# Mutating an antibody against a DUF7079 family protein

The surface this antibody covers combines a helix bearing tryptophan, glutamine and glutamate with an acidic loop and a nearby patch of aromatic and small nonpolar residues. It belongs to a DUF7079 family protein from Xanthomonadales.

Target sequence: MDARARMDLWEAFSDFFLDTELDEITFQHAARVVRRSGATRDEAEGVLWNEVFPVLYWNPQSVAGEWAGRPREWLVAHIRPSEGPARKVGPAWIVQEVEGCWEKVLEHLGSHA

Starting antibody variable domains: VH: QVQLTESGPGLVAPSQSLSITCTVSGFPLSRSAMHWVRQPPGKGLEWLVVINTLDGPFYNSALKSRLSISKDNSKSQVFLKMNSLQTDDTAMYYCARGYIMDYWGQGTTLTVSS VL: DIELTQSPATLSVTPGDSVSLSCRASQSSEGDPHWYQQKSHESPRLLIKYASQLASGIPSRFSGSGSGTDFTLSINSVETEDFGMYFCQQAGTNTITFGGGTKLEIK

Predicted starting complex, target first:
Amino acid sequence: MDARARMDLWEAFSDFFLDTELDEITFQHAARVVRRSGATRDEAEGVLWNEVFPVLYWNPQSVAGEWAGRPREWLVAHIRPSEGPARKVGPAWIVQEVEGCWEKVLEHLGSHA
Amino acid sequence: QVQLTESGPGLVAPSQSLSITCTVSGFPLSRSAMHWVRQPPGKGLEWLVVINTLDGPFYNSALKSRLSISKDNSKSQVFLKMNSLQTDDTAMYYCARGYIMDYWGQGTTLTVSS
Amino acid sequence: DIELTQSPATLSVTPGDSVSLSCRASQSSEGDPHWYQQKSHESPRLLIKYASQLASGIPSRFSGSGSGTDFTLSINSVETEDFGMYFCQQAGTNTITFGGGTKLEIK
Repeated sequence: MDARARMDLWEAFSDFFLDTELDEITFQHAARVVRRSGATRDEAEGVLWNEVFPVLYWNPQSVAGEWAGRPREWLVAHIRPSEGPARKVGPAWIVQEVEGCWEKVLEHLGSHA
Repeated sequence: QVQLTESGPGLVAPSQSLSITCTVSGFPLSRSAMHWVRQPPGKGLEWLVVINTLDGPFYNSALKSRLSISKDNSKSQVFLKMNSLQTDDTAMYYCARGYIMDYWGQGTTLTVSS
Repeated sequence: DIELTQSPATLSVTPGDSVSLSCRASQSSEGDPHWYQQKSHESPRLLIKYASQLASGIPSRFSGSGSGTDFTLSINSVETEDFGMYFCQQAGTNTITFGGGTKLEIK
């Protein structure tokens, strides 16, 4: 997976951590980016859990009234590639939420198979 | 601006139940994890419970048989119930927001006295 | 559950001194700890996230370091508004634990 594709995954997965209501458009978009990236399901899951999650799950962007998406430049400055199987390191109550997001992405990947 | 405000009964007799409310503003409760933390007079902080954005409760294991958490997103309120109160449940009770408790309410005092 | 031991329990200093507060975990945890300040009659305030990242609005005289089981909060040149309680906090898989606290007081 090339560097541009990895950054596209970072951006798509970062939407899971916004303080706005998530909808099926969010998960459809993430699934589309996974397909375009050429990443396997396991590789994309690794990007979510090993690269995006450790940086963003603490994200203070839950400030109300602010459209708080992180710009691509910020993601590139703070996220680092980390190869290997998905490592879900964090509090169970946060991990549960993000697992729910990933399961919805998988549903959209399976639906378009 | 983010605001959290706790309200509760103040004084309760032993063996009774506590019900306290955290009213929030300035952010969507539906997208925020919410915690309850207490502090006995002159002592440290004790985490009680979190309710996540899927309404999943995760309780302090030592207290979970006596605790219940719920929320009403439309009223921007989080509710804590604690049963079988004893005098050592006397504390300041705080609600706090987020994966990392970045905003705290001012707290509400509970005194459990016979 | 992971136990957090903070030391010293009390630290008496003169404004202008530089200090370090210790937080030791009973075992390695998932994620690095956070640090909170609590002044008299106030709610806790987040200072440091993930052992070393300053929270929004926190003066640069505060810093955090450490890894594994040993973590430190440092205050370079203590100011009069810094006196109060300091707590470390970490999350286990299903619980959140606070240390017992360090009181920073004027000498």

All structures and binding effects here come from calculation, with no measurement behind them. Numbering is sequential along each chain, rather than by an antibody convention. Each round mutates the working design, the best so far, and is compared with it.

## Round 1: heavy-chain Arg31Trp/Thr53His/Tyr99Phe

What happens when all three heavy-chain binding loops (CDRs) change together?

Prediction: The combination is disfavored by the calculation and dropped. Originally, Arg31 hydrogen-bonds to the backbone of target Phe16, Leu18 and Thr20, while Thr53 and Tyr99 hydrogen-bond to target Glu97. The variant has no reliable pose. Losing these polar groups may matter, but their effects cannot be separated.

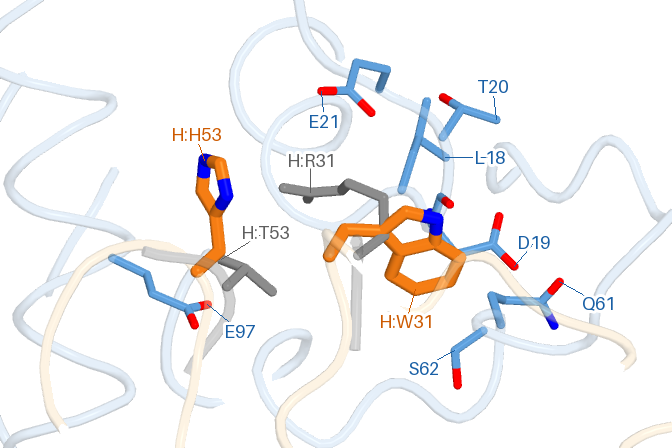
Heavy-chain Arg31Trp/Thr53His overlaid on the earlier pose near target Leu18 to Glu21 and Glu97, with old side chains gray, new ones orange and target residues blue. Each close-up shows one of several predicted models, with close polar atoms joined by dashes; the discussion ignores those that don't recur across predictions.

## Round 2: light-chain Glu30Phe

How does an aromatic ring compare with an acid in CDR-L1?

Prediction: Phenylalanine is expected to enhance affinity, and it joins the working design. Glutamate packed only against target Val89, whereas the ring also covers Tyr57, Gly90 and Pro91. This largely nonpolar patch probably suits a flat, uncharged partner.

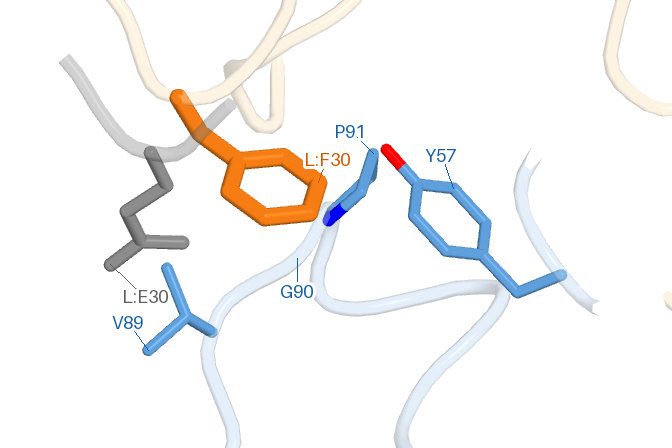
Light-chain Glu30Phe with target Tyr57, Val89, Gly90 and Pro91.

## Round 3: heavy-chain Leu54Ile/Phe58Tyr and light-chain Asn94Asp

What do three conservative swaps in CDR-H2 and CDR-L3 do?

Prediction: Expected affinity is about unchanged, so the working design stands. Ile54 rests against target Gln96 and Glu97 as leucine did. Tyr58 keeps the packing on target Ala92 and Trp93 and now hydrogen-bonds to Gln96. Asp94, like asparagine, only grazes the surface.

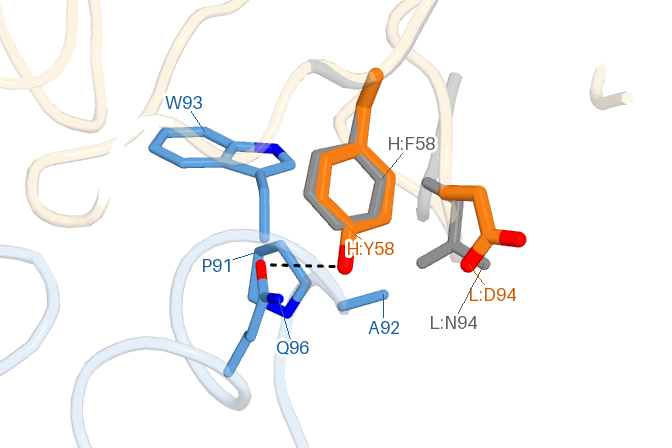
Heavy-chain Phe58Tyr and light-chain Asn94Asp with target Pro91, Ala92, Trp93 and Gln96.

## Round 4: heavy-chain Phe58Met/Tyr99Arg and light-chain Asn94Leu

How do flexible side chains fare in place of two rings, alongside a new leucine?

Prediction: The calculation strongly disfavors this set, which is discarded. Phe58 and Tyr99 both lay against target Trp93, while Asn94 hardly reached target Ala92. No dependable pose emerges. Lost ring packing or a charge near nonpolar residues could be responsible.

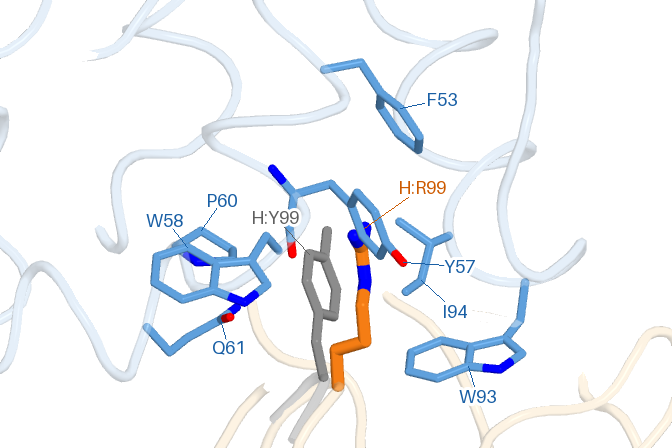
Heavy-chain Tyr99Arg overlaid on the earlier pose near target Tyr57, Trp93 and Ile94.

## Round 5: heavy-chain Ala33Gln and light-chain Pro33Phe/Thr93Asp

What follows from changing CDR-H1, CDR-L1 and CDR-L3 at once?

Prediction: The trio is favored by the calculation and carried forward. Ala33 touched target Trp93; Gln33 instead packs against Ile94 and hydrogen-bonds to Glu97. Thr93 only brushed target Pro91, but Asp93 forms a backbone-to-backbone hydrogen bond with Ala92. Light-chain position 33 has no lasting target contact before or after.

The pose also shifts. Light-chain Asp32 gains a hydrogen bond to target Tyr57, heavy-chain His35 and Tyr99 leave target Trp93, and Tyr99 loses its bond to Glu97. No single mutation can take the credit.

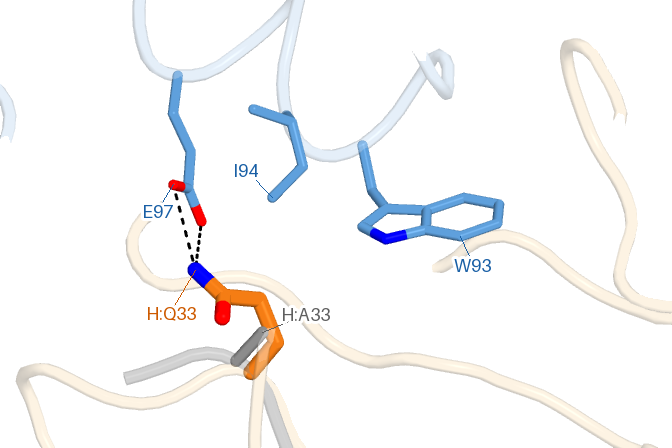
Heavy-chain Ala33Gln with target Trp93, Ile94 and Glu97.

## Round 6: heavy-chain Asn52Lys

How does a long cation compare with a short amide in CDR-H2?

Prediction: Lysine is expected to reduce affinity sharply, so asparagine stays. Asn52 hydrogen-bonds to target Gln96 and the Trp93 backbone while packing against Glu97. The variant cannot be placed with confidence. Despite the nearby acid, lysine probably cannot reproduce that short-range bonding geometry.

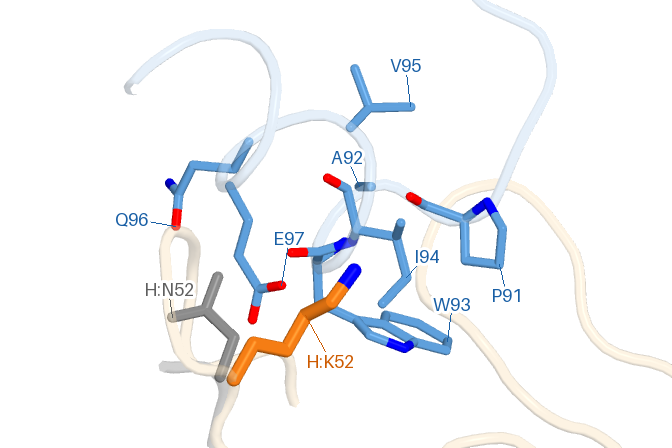
Heavy-chain Asn52Lys overlaid on the earlier pose near target Trp93, Gln96 and Glu97.

## Round 7: heavy-chain Val50Trp

What does a much larger side chain do at the start of CDR-H2?

Prediction: Tryptophan is heavily disfavored by the calculation and is not kept. Valine already lies against target Trp93, and the variant's pose is uncertain. The bulky indole may crowd a space that valine fits.

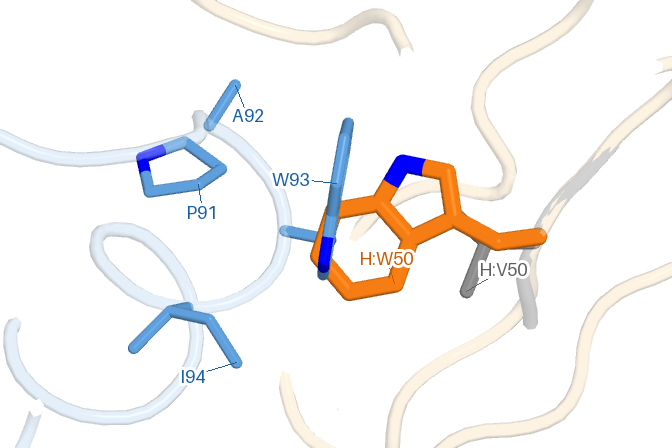
Heavy-chain Val50Trp overlaid on the earlier pose near target Pro91 to Ile94.

## Round 8: light-chain Gly92Pro

How does stiffening CDR-L3 play out?

Prediction: This mutation is expected to reduce affinity, and glycine remains. Its glancing contact with target Pro91 disappears, as does the packing of heavy-chain Tyr99 against target Pro60. Proline restricts backbone angles and may alter the loop's fit.

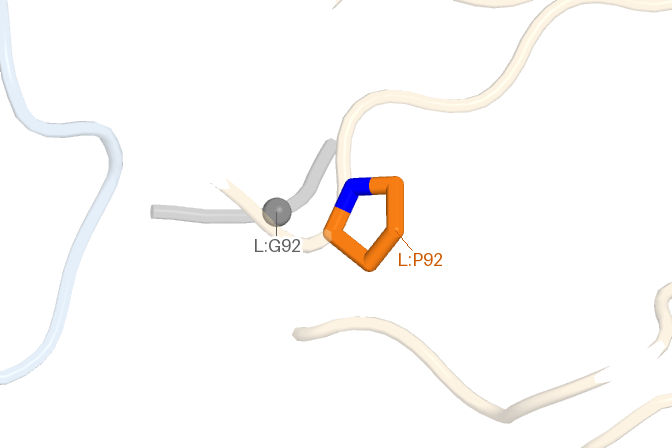
Light-chain Gly92Pro, with no target residue near enough to draw.

## Round 9: heavy-chain Phe58Leu/Tyr99Phe and light-chain Tyr50Gln

What is the effect of replacing three aromatic residues together?

Prediction: A large drop in affinity is expected, and the set is rejected. Phe58 covered target Ala92, Trp93 and Gln96; Tyr99 met target Tyr57, Pro60 and Ile94; Tyr50 leaned on target Trp58. Losing the rings at 58 and 50 may weaken packing, but without a trustworthy pose the cause stays open.

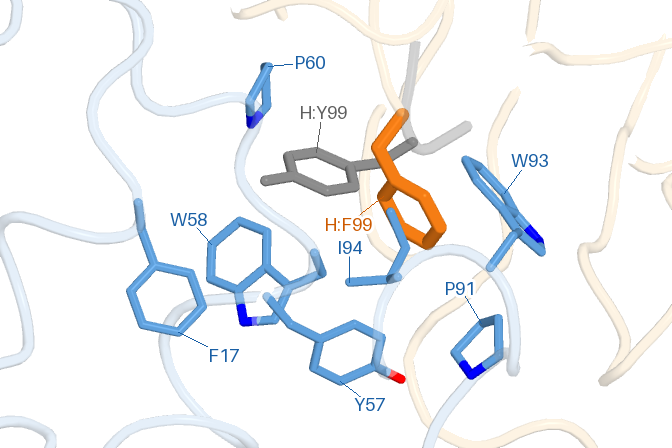
Heavy-chain Tyr99Phe with target Tyr57, Pro60, Trp93 and Ile94.

## Round 10: heavy-chain Phe27Tyr/Phe58Tyr

What do added hydroxyls in CDR-H1 and CDR-H2 bring?

Prediction: The calculation disfavors the pair, leaving the working design as it was. Position 27, previously clear of the target, now packs against and hydrogen-bonds to target Asp19, which heavy-chain Arg31 stops touching. Tyr58 again bonds to target Gln96, and heavy-chain Gln33 adds packing on Glu97. These contacts do not readily explain the decline, though polar groups must give up water to form new bonds.

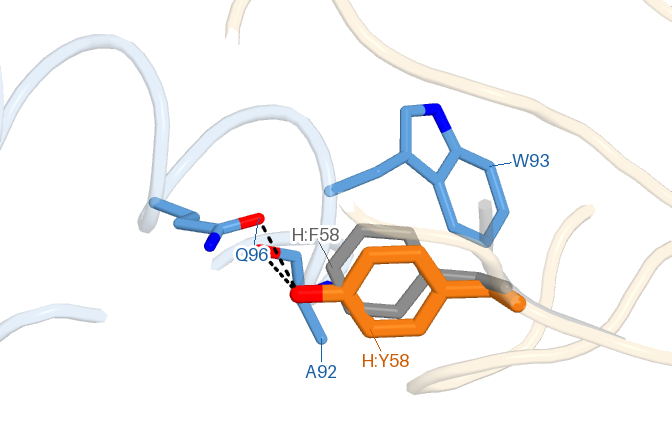
Heavy-chain Phe58Tyr with target Ala92, Trp93 and Gln96.

## Round 11: light-chain Asp32Trp

How does a large ring compare with a small acid at this CDR-L1 position?

Prediction: Little change in affinity is expected, and aspartate is retained. Tryptophan trades a hydrogen bond to target Tyr57 for packing across Phe53, Tyr57, Gly90, Pro91 and Ile94. The pose moves: heavy-chain Arg31 gains a bond to target Gln61, and heavy-chain Gln33 exchanges packing on target Ile94 for Trp93 and Glu97. Light-chain Asp93 loses its backbone bond to target Ala92. Gains and losses may cancel.

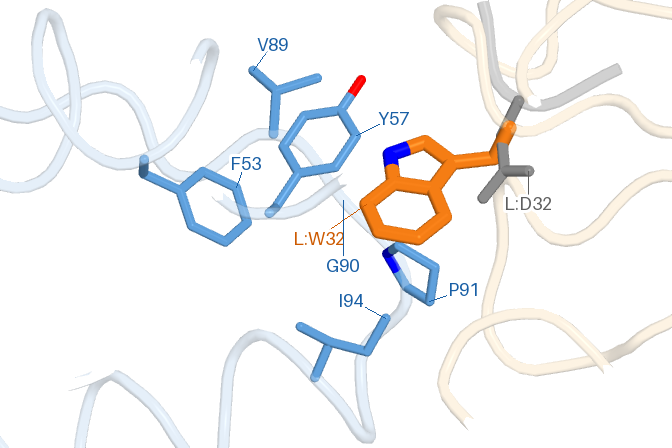
Light-chain Asp32Trp with target Phe53, Tyr57, Gly90, Pro91 and Ile94.

## Round 12: heavy-chain Arg31Lys/Asn52Thr and light-chain Gly92Glu

What happens when two polar residues become related ones and a glycine becomes an acid?

Prediction: These mutations are strongly disfavored by the calculation and set aside. Arg31 bonded to the backbone of target Leu18 and Thr20, Asn52 bonded to target Trp93 and Gln96, and Gly92 skimmed target Pro91. No convincing pose results. Similar charge or polarity need not preserve bonding geometry, although any of the three could be responsible.

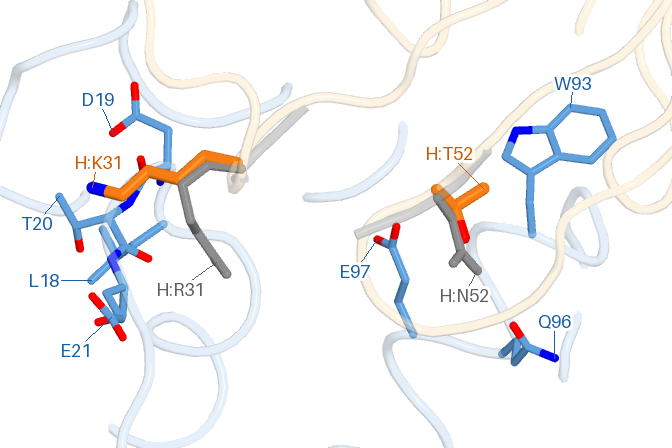
Heavy-chain Arg31Lys/Asn52Thr overlaid on the earlier pose near target Leu18 to Glu21, Trp93, Gln96 and Glu97.

## Round 13: heavy-chain Leu54Val

Does shortening this CDR-H2 side chain matter?

Prediction: The calculation has no clear preference, so leucine stays. Valine packs against the same target Gln96 and Glu97, although heavy-chain Tyr99 loses touch with target Pro60. The position seems tolerant of different aliphatic shapes.

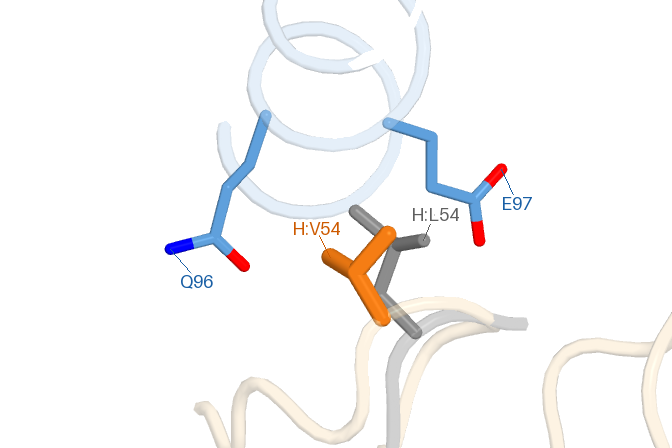
Heavy-chain Leu54Val with target Gln96 and Glu97.

## Round 14: heavy-chain Tyr99Asn

How does a small amide compare with the ring in CDR-H3?

Prediction: Enhanced affinity is expected, and Asn99 enters the working design. Tyrosine packed against target Tyr57, Pro60 and Ile94. Asparagine keeps only the Ile94 packing but adds a hydrogen bond to Trp93. Tyrosine had already lost its bond to target Glu97 in round 5, so a compact polar group may suit the shifted pose better.

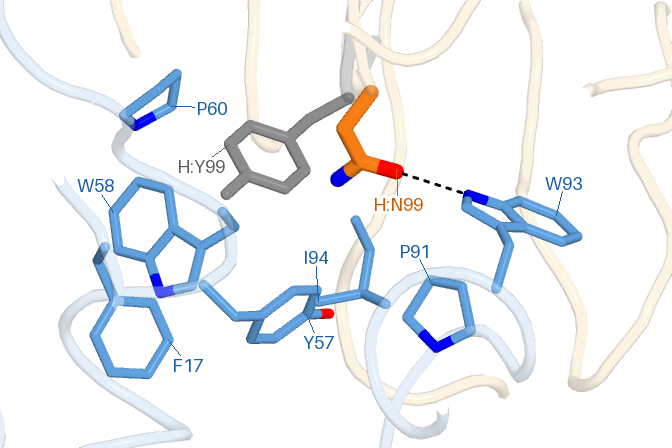
Heavy-chain Tyr99Asn with target Tyr57, Pro60, Trp93 and Ile94.

## Round 15: heavy-chain Val50Ala

What does a smaller side chain do at position 50?

Prediction: Alanine is expected to reduce affinity greatly, and valine is kept. Alanine still touches target Trp93, heavy-chain His35 regains contact with it, and heavy-chain Gln33 adds packing on target Glu97. The contacts alone do not explain the loss. Together with round 7, it suggests a space that alanine underfills and tryptophan overfills.

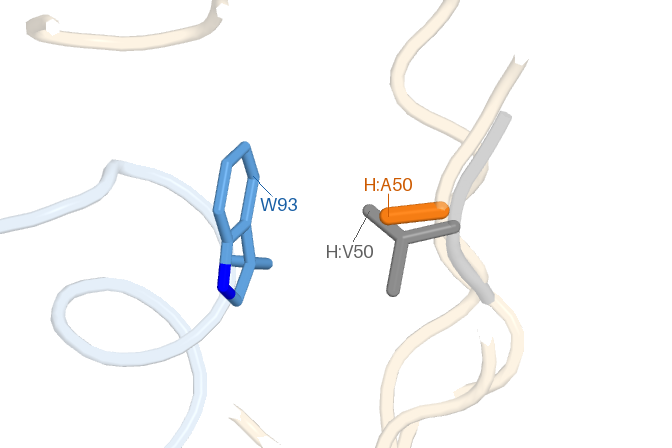
Heavy-chain Val50Ala with target Trp93.

## Round 16: heavy-chain Leu54Ile and light-chain Ala91Val

What comes of an isomer swap in CDR-H2 plus a larger residue in CDR-L3?

Prediction: The calculation favors the pair, and both are adopted. Ile54 keeps leucine's contacts with target Gln96 and Glu97. Ala91 scarcely reached target Pro91, whereas Val91 packs against both Pro91 and Trp93. That extra nonpolar contact is a plausible contributor, but neither mutation is tested alone.

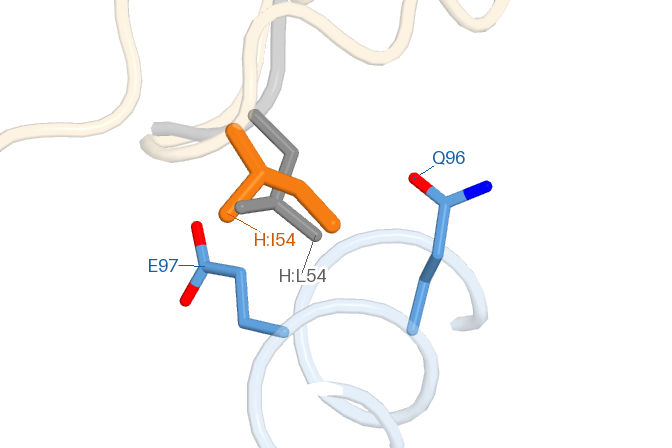
Heavy-chain Leu54Ile with target Gln96 and Glu97.

## Round 17: heavy-chain Gln33Glu/Phe58Tyr and light-chain Asp93Val

What results from adding an acid and a hydroxyl to one chain while removing an acid from the other?

Prediction: Affinity is expected to fall steeply, so none is carried forward. Gln33 bonded to target Glu97, Asp93 bonded through its backbone to target Ala92, and Phe58 lay against target Ala92, Trp93 and Gln96. The new pose is unresolved. Repulsion between Glu33 and target Glu97 is plausible, though not tested separately.

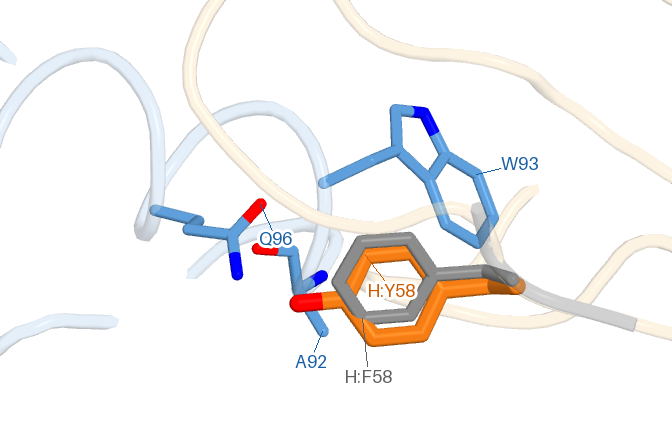
Heavy-chain Phe58Tyr overlaid on the earlier pose near target Ala92, Trp93 and Gln96.

## The final design

The best design comes from round 16. It carries heavy-chain Ala33Gln/Leu54Ile/Tyr99Asn and light-chain Glu30Phe/Pro33Phe/Ala91Val/Thr93Asp. The calculation strongly favors it over the start and models its interface confidently.

Final sequences: VH: QVQLTESGPGLVAPSQSLSITCTVSGFPLSRSQMHWVRQPPGKGLEWLVVINTIDGPFYNSALKSRLSISKDNSKSQVFLKMNSLQTDDTAMYYCARGNIMDYWGQGTTLTVSS VL: DIELTQSPATLSVTPGDSVSLSCRASQSSFGDFHWYQQKSHESPRLLIKYASQLASGIPSRFSGSGSGTDFTLSINSVETEDFGMYFCQQVGDNTITFGGGTKLEIK

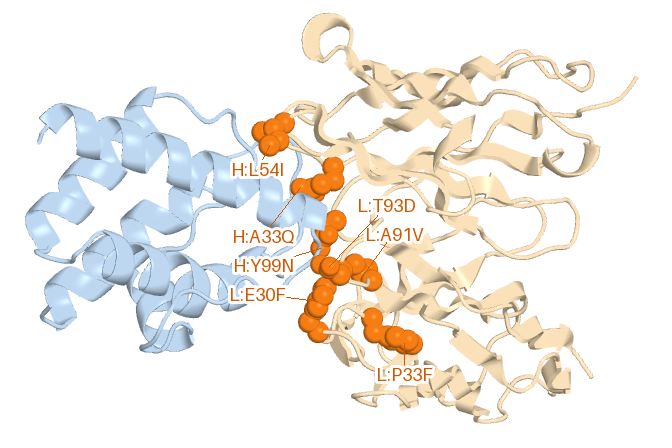
The whole final complex, with the target pale blue, the antibody pale orange and side chains that differ from the start as orange spheres.

## What this target wants from a binder

The predictions favor a close fit around target Trp93. Heavy-chain Val50 and Phe58 and light-chain Val91 and Ile96 supply nonpolar packing, while heavy-chain Asn52 and Asn99 supply hydrogen bonds from short amides. Target Glu97 pairs with neutral polar groups at heavy-chain Gln33 and Thr53, and neighboring position 54 accepts leucine, isoleucine or valine.

Farther out, the favored design has an aromatic light-chain Phe30 over target Val89 to Pro91, light-chain Tyr50 against target Trp58, and a backbone bond from light-chain Asp93 to target Ala92. Heavy-chain Ser30 and Arg31 hydrogen-bond to the acidic loop spanning target Phe16 to Leu22.

The calculations argue against much larger or smaller side chains at heavy-chain 50, lysine at heavy-chain 52 and proline at light-chain 92. Replacing heavy-chain Arg31 or Phe58, or putting an acid at heavy-chain 33, also looks risky, though that evidence comes only from combined mutations. Extra contacts alone do not reliably improve predicted affinity.